# Antibody swaps against a VRR-NUC domain-containing protein

An arginine on a helix marks this site on a VRR-NUC domain-containing protein from Thermodesulfobacteriota. Nearby lie hydrophobic side chains and a short strand. The binder is an antibody Fv. All structures and binding outcomes here are a computer model's predictions, not measurements.

Target: MTKPQSEKEITKAIRFVLRTLGIFHWKVWQGLGSVPGVPDIIGIYKGRMLGIEVKTAGGKISKHQQHFIDMIKREGGIAFVARSVQDVVDHLGVKGRFLF

Starting antibody: VH: EVQLLESGGGLVQPGGSLRLSCAASGFTSSENALSWVRQAPGKGLEWVSSIILDPNLIYYADSVKGRFTISRDNSKNTLYLQMNSLRAEDTAVYYCARISGSEDTDSAFLDVWGQGTTVTVSS VL: QAVLTQPASLSASPGASASLTCTLRSGLSVGGYHIYWYQQKPGSPPQYLLRYYSDSSKQQGSGVPSRFSGSKDASANAGILLISGLQSEDEADYYCMIQLGYEFVFGGGTKLTVL

Structure prediction before any mutation:
Amino acid sequence: MTKPQSEKEITKAIRFVLRTLGIFHWKVWQGLGSVPGVPDIIGIYKGRMLGIEVKTAGGKISKHQQHFIDMIKREGGIAFVARSVQDVVDHLGVKGRFLF
Amino acid sequence: EVQLLESGGGLVQPGGSLRLSCAASGFTSSENALSWVRQAPGKGLEWVSSIILDPNLIYYADSVKGRFTISRDNSKNTLYLQMNSLRAEDTAVYYCARISGSEDTDSAFLDVWGQGTTVTVSS
Amino acid sequence: QAVLTQPASLSASPGASASLTCTLRSGLSVGGYHIYWYQQKPGSPPQYLLRYYSDSSKQQGSGVPSRFSGSKDASANAGILLISGLQSEDEADYYCMIQLGYEFVFGGGTKLTVL
Repeated sequence: MTKPQSEKEITKAIRFVLRTLGIFHWKVWQGLGSVPGVPDIIGIYKGRMLGIEVKTAGGKISKHQQHFIDMIKREGGIAFVARSVQDVVDHLGVKGRFLF
Repeated sequence: EVQLLESGGGLVQPGGSLRLSCAASGFTSSENALSWVRQAPGKGLEWVSSIILDPNLIYYADSVKGRFTISRDNSKNTLYLQMNSLRAEDTAVYYCARISGSEDTDSAFLDVWGQGTTVTVSS
Repeated sequence: QAVLTQPASLSASPGASASLTCTLRSGLSVGGYHIYWYQQKPGSPPQYLLRYYSDSSKQQGSGVPSRFSGSKDASANAGILLISGLQSEDEADYYCMIQLGYEFVFGGGTKLTVL
């Protein structure tokens, strides 16, 4: 059993993996003019908008967050909730091995 | 103090095999992304392979795919490079390096390097 | 065609400045890349010097003197390492590097001679 990670720790780990994959992204900081439910991480992956909402293992997604995810997906983007780096790997389909 | 120490280099015939080791100290699981970079005699630096997550995120340069295998033993904090079907053009100093990056960027780089271990592939 | 092109050698006098270029191949725009610089002395591994993306996004490596700095020349599609106040210990091989996806791509290196 591993100890629970904070959202900040999970975000840091996810961004590290995105950097090592060379995936263009940035962290969204809530401020004046922010749209409700905007994902914590926004980026571009293979020409598609990328939205990642980071949650702890027990964290709940808000209606605004779910709506934003649904809008990205409706328009052909990639958006999902991630509670771990493995969730990101799974949703992006990055398997990481080059076998012959 | 973060340190990387390579070993296992030597002289080997074409078609032969060799396993390199890279002992890491001063960092562990949260910094667990490592790379192999080589430098042929009198030549520049060439990225060989990276391991970010085992087993999901392992990558190879095209020049070594199918011949080289990167792996890690977390109980020994050690990175390995199994090199098979060696060719003369694999002759190089092989460096182990840590993959790092700033939280302010979308980019990674190699911040800490070992001293290197020499592999010579010759008849 | 090489991804990154560096001149093979460069000479400059002590106390002068050296400007080392790292040119990206056509199809890549230097404005979109973090340019990493490494110094390598004979018999030693490379050492990280600095990163340059823009004046608001750059990083000096730990212990690297401020006389080392990065910039870009957009018209030449090149990253630039500037070394001012050259000292004899600056004589070394210098490599630029960019990240292309999960790959780290190095230039061919420039041998800087301080005479």

H: and L: mark the antibody's heavy and light chains, each numbered sequentially; residues without a prefix are the target's. Each trial alters the parent, the best design so far.

## Trial 1: H:S102Y

H:S102, in CDR-H3, makes a backbone hydrogen bond with R19. Would a tyrosine variant be expected to outcompete the parent?

Result: No, it is predicted to lose by a wide margin. No reliable pose emerges; the ring may be too bulky for a loop so close to the helix.

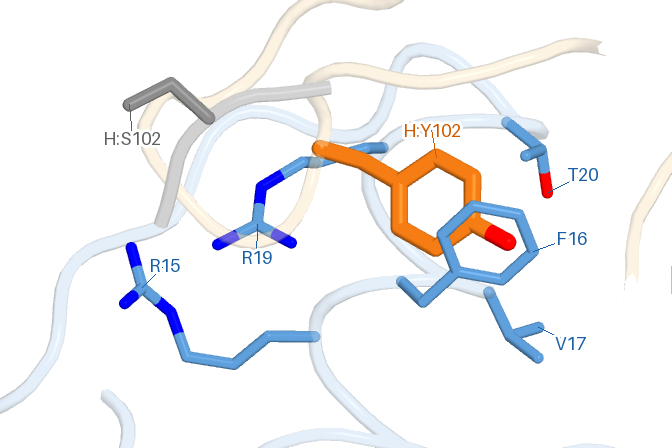
H:S102Y near R15, F16 and R19, with the old side chain gray, the new one orange and target residues blue. In every panel, a dashed line is a polar contact in that particular model; only those that persist from model to model count as bonds in the text.

## Trial 2: H:I58P + H:S102D

H:I58, in CDR-H2, pairs backbone to backbone with R97, while H:S102 bonds to R19. If built, would this variant be expected to beat the parent?

Result: Probably not; it falls far short in the model, with no dependable pose. Proline lacks the backbone NH used in strand pairing, a plausible cause, but neither swap is tested alone.

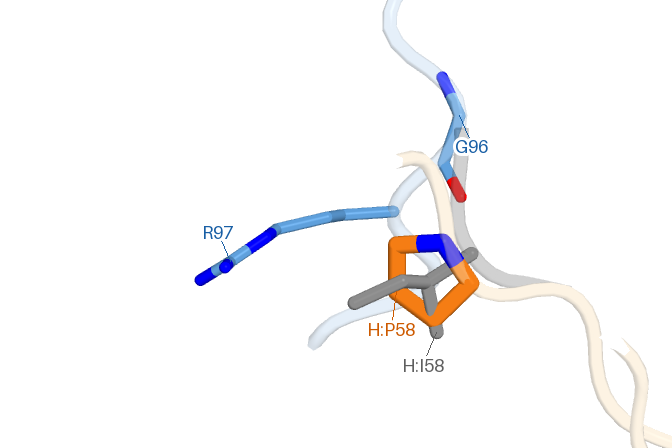
H:I58P beside G96 and R97.

## Trial 3: H:I52T + H:A108D

H:I52 in CDR-H2 and H:A108 in CDR-H3 both rest against T20. Is predicted binding tighter or looser after these swaps?

Result: Much looser, and the pose is uncertain. Either swap could hurt by putting a polar group where nonpolar atoms cover T20.

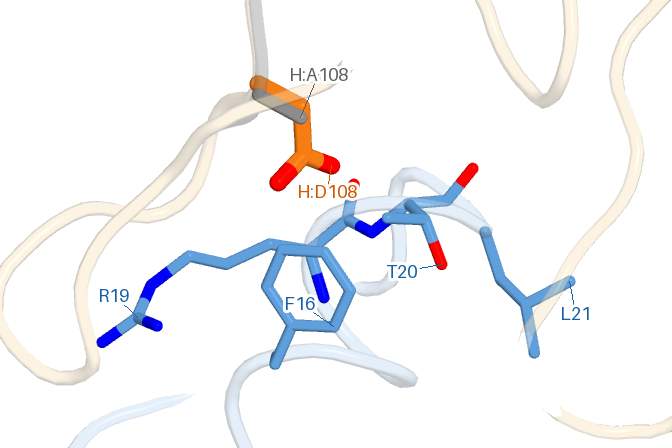
H:A108D near R19, T20 and L21.

## Trial 4: H:N32G + H:D54S

Neither H:N32 in CDR-H1 nor H:D54 in CDR-H2 touches the target consistently. Would shrinking both be a gain or a loss for modelled binding?

Result: A gain, and both swaps join the parent. H:G32 grazes F16, and H:S54 grazes V17 and V85. H:I52 now reaches V17 and L21, although H:N56 loses its hydrogen bonds to Q86 and G96, and H:A108 eases off T20. Smaller residues may let the loops settle onto hydrophobic surface, but the credit cannot be divided.

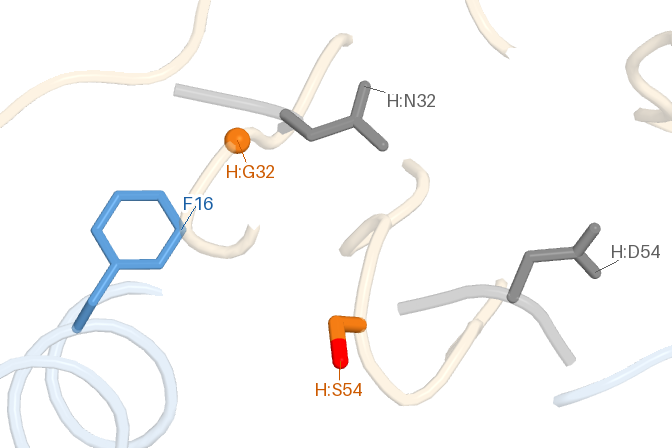
H:N32G + H:D54S, shown with F16.

## Trial 5: H:N56Q

H:N56, in CDR-H2, now has no stable partner on the target. How does the longer glutamine compare with the parent in predicted affinity?

Result: It matches closely and is not kept. Glutamine finds no partner either, which probably explains the tie, though the H:S102 backbone bond to R19 drops out.

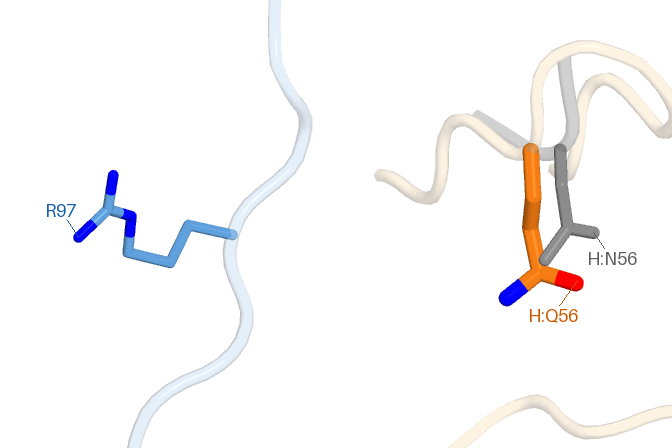
H:N56Q near R97.

## Trial 6: H:I99L

H:I99, in CDR-H3, leans on T20. Would its isomer leucine outcompete the parent in the model?

Result: Plausibly not; they look evenly matched, so the parent stays. Leucine also meets T20, and H:A108 regains its contact there. Either hydrophobic shape seems to serve.

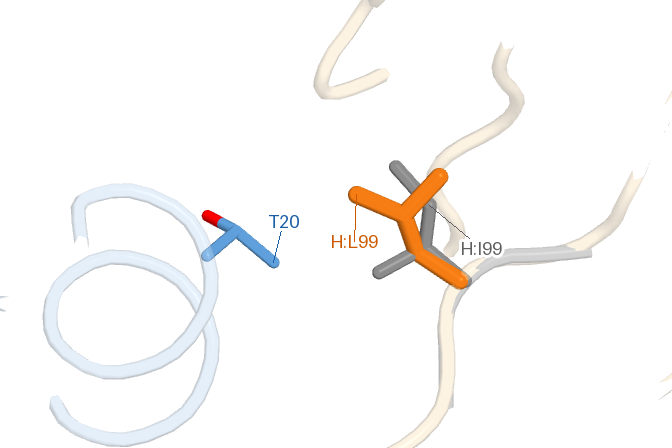
H:I99L beside T20.

## Trial 7: H:L57S

H:L57, in CDR-H2, sits against V89 and V94. Once built, would a serine variant be expected to bind better than the parent?

Result: Probably not; it is predicted to fall far short. No convincing pose is found. Small, polar serine presumably cannot cover these valines as leucine does.

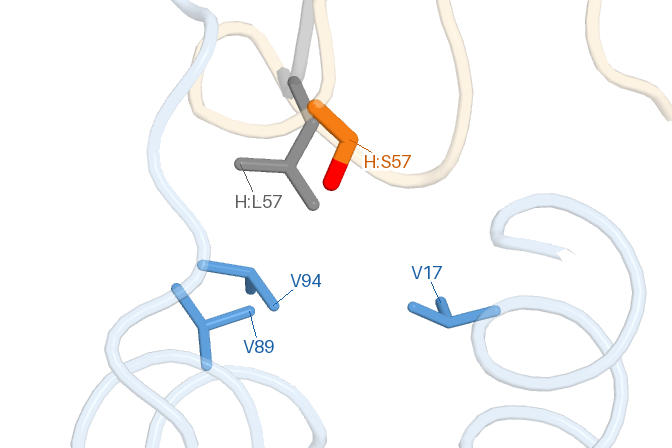
H:L57S among V17, V89 and V94.

## Trial 8: L:Q99G

L:Q99, in CDR-L3, hydrogen bonds to the backbone of R19 and T20. Is glycine a gain or a loss for predicted binding?

Result: A large loss, leaving the pose unresolved. Glutamine's amide suits exposed backbone near a helix end, and glycine probably forfeits that anchor.

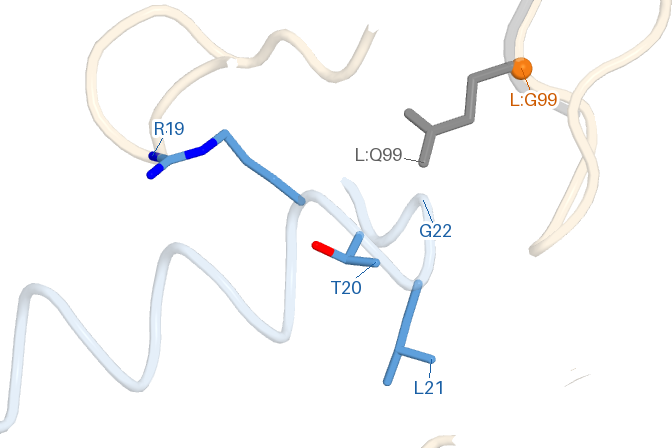
L:Q99G near R19, T20, L21 and G22.

## Trial 9: H:S107E

H:S107, in CDR-H3, only brushes R19. How does a glutamate variant compare with the parent in computed affinity?

Result: It falls far short, with no trustworthy pose. An acid beside arginine could form a salt bridge, but only with room and the proper angle. The light original contact does not explain this loss.

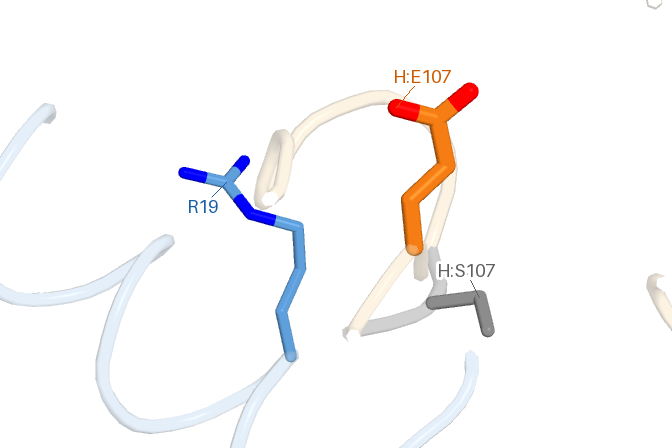
H:S107E beside R19.

## Trial 10: H:A33L

H:A33, in CDR-H1, lies against F16. Would the larger leucine be predicted to outcompete the parent?

Result: No, it would plausibly lose heavily. The model cannot place this variant securely. Alanine's methyl group may already fill the space beside the ring.

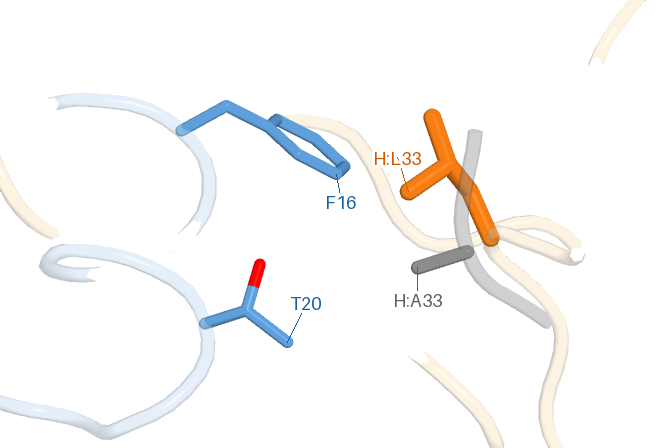
H:A33L near F16 and T20.

## Trial 11: H:I99A + L:G101P

H:I99 contacts T20, while L:G101, in CDR-L3, skims T20, L21 and G22. If made, would this variant be expected to beat the parent?

Result: Probably not; it ranks far lower and has no settled pose. Alanine may leave a gap at T20, or proline may distort CDR-L3; the trial cannot separate them.

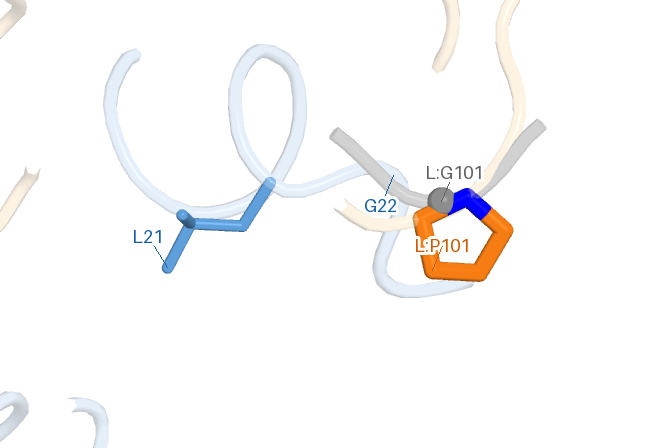
L:G101P beside L21 and G22.

## Trial 12: H:G101S

H:G101, in CDR-H3, makes only glancing contact with R19. Is modelled binding tighter or looser with serine?

Result: Tighter, and the swap is carried forward. H:S101 both hydrogen bonds to R19 and presses against it, which probably supplies the gain. Meanwhile, H:S102 loses its backbone bond to R19, and H:L57 trades V89 for L21.

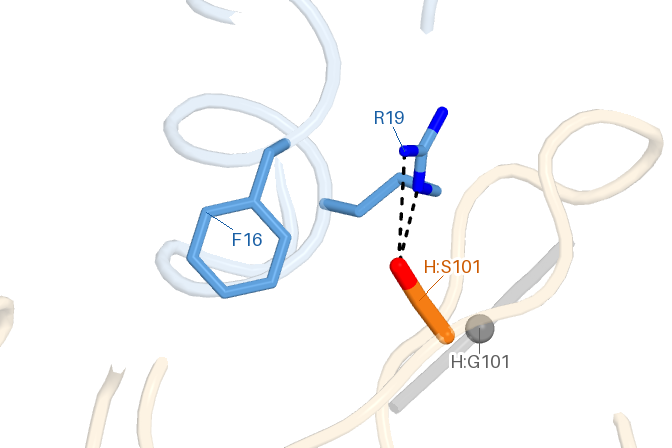
H:G101S with F16 and R19.

## Trial 13: H:D106N + H:A108W

In CDR-H3, H:D106 rests on F24, and H:A108 lightly touches R19 and T20. Would these swaps be a gain or a loss for predicted binding?

Result: A large loss, with no reliable pose. Tryptophan may crowd the helix, though removing the aspartate's charge could also matter.

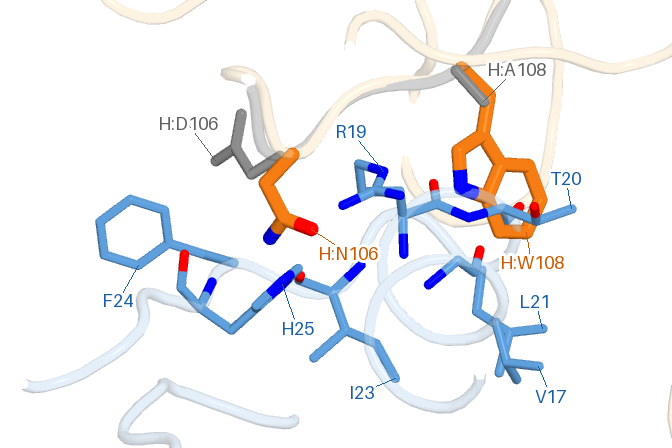
H:D106N + H:A108W near R19, T20 and F24.

## Trial 14: H:P55V

H:P55, in CDR-H2, contacts V85 and V89. How does a valine variant compare with the parent in predicted affinity?

Result: It outperforms the parent and replaces it. H:V55 keeps those contacts and adds Q86. H:N56 now lies against L99 and pairs with its backbone, while H:L57 shifts from L21 to G96. Valine may preserve hydrophobic contact while freeing the loop to meet the strand.

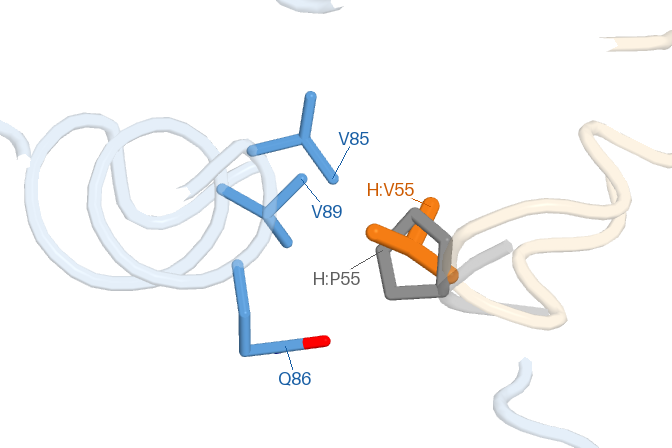
H:P55V beside V85, Q86 and V89.

## Trial 15: H:L57T

H:L57 now nestles against V94, G96 and F98. Would a threonine variant outcompete the parent in the model?

Result: No, plausibly it would lose. H:T57 only grazes V89 and V94, and H:N56 loses its hold on L99. Like serine, threonine seems too short and polar for this patch.

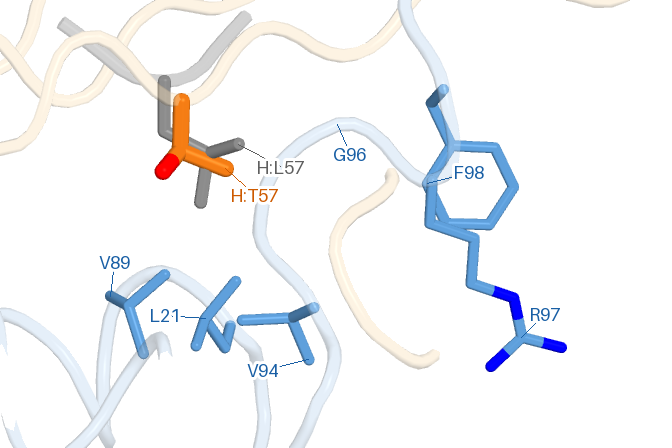
H:L57T among V89, V94, G96 and F98.

## Trial 16: H:Y59R

H:Y59, in CDR-H2, covers L21, K95 and G96. If built, would an arginine variant be expected to beat the parent?

Result: Probably not; its predicted binding falls short. H:R59 hydrogen bonds to the V94 backbone, but that apparently cannot replace the ring's broad contact. H:L57 also leaves G96 and F98 for L21, and H:N56 loses its backbone bond to L99.

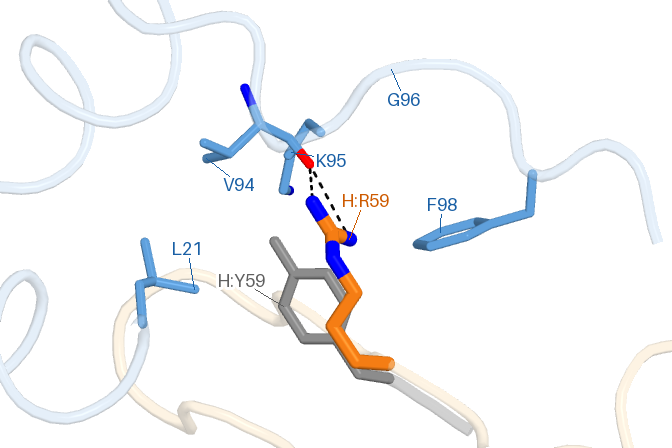
H:Y59R near L21, V94, K95 and G96.

## Trial 17: H:V55P + H:L57V

H:V55 touches V85, Q86 and V89, and H:L57 touches V94, G96 and F98. Is computed binding tighter or looser with proline restored and leucine shortened?

Result: Looser. H:P55 keeps the same partners, but H:V57 meets only V89, and both H:N56 and framework residue H:R72 lose L99. This fits the idea that proline hinders strand pairing, though the share due to H:L57V is unknown.

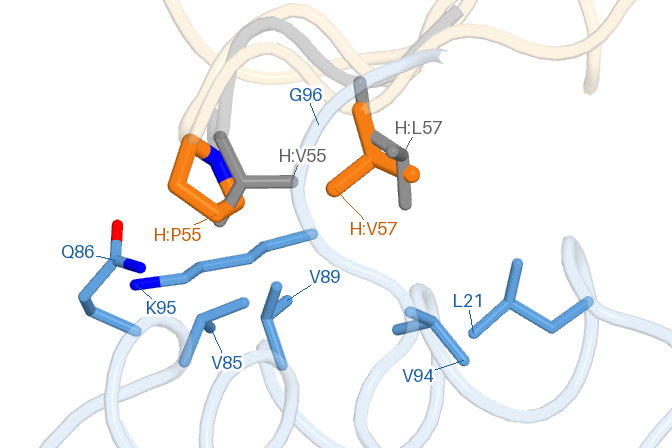
H:V55P + H:L57V with V85, Q86, V89 and V94.

## The best design

The design from trial 14 ranks highest. It carries H:N32G + H:D54S + H:P55V + H:G101S and is predicted to bind far better than the start, with a confidently modelled interface.

Final antibody: VH: EVQLLESGGGLVQPGGSLRLSCAASGFTSSEGALSWVRQAPGKGLEWVSSIILSVNLIYYADSVKGRFTISRDNSKNTLYLQMNSLRAEDTAVYYCARISSSEDTDSAFLDVWGQGTTVTVSS VL: QAVLTQPASLSASPGASASLTCTLRSGLSVGGYHIYWYQQKPGSPPQYLLRYYSDSSKQQGSGVPSRFSGSKDASANAGILLISGLQSEDEADYYCMIQLGYEFVFGGGTKLTVL

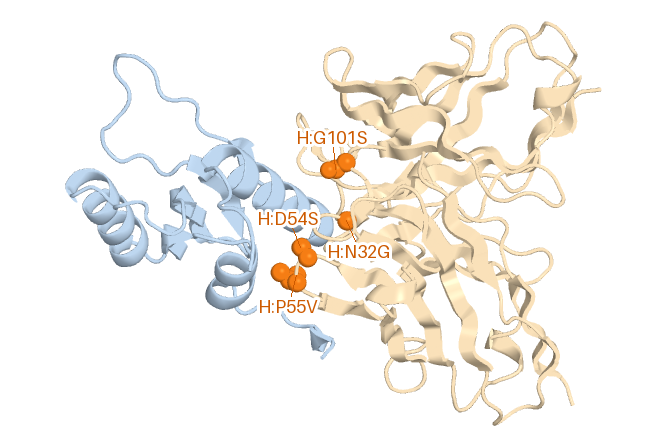
The whole final complex, with the target pale blue, the binder pale orange and side chains that differ from the start as orange spheres.

## What this target wants

Around R19, the predictions favor a close-fitting CDR-H3 with small polar residues at H:S101, H:S102 and H:S107. In the final model, H:S101 bonds to R19, alongside backbone hydrogen bonds involving H:S102, H:E103 and H:T105, and H:E103 forms a salt bridge with K12. Glutamine at L:Q99 is favored for reaching the backbone of R19 and T20.

Along the same helix, the predictions favor nonpolar side chains matched to the space: small H:A33 against F16, and isoleucine or leucine at H:I99 against T20. H:I52, H:A108 and L:G101 also look worth keeping, though they are changed only in paired swaps.

At the hydrophobic patch and strand, they favor valine at H:V55, full-length leucine at H:L57 and an aromatic ring at H:Y59, with the backbones of H:N56 and H:I58 free to pair with L99 and R97.

The predictions argue against added bulk close to the R19 helix, an acid at H:S107, short polar replacements for H:L57 and, more tentatively, proline where CDR-H2 meets the strand.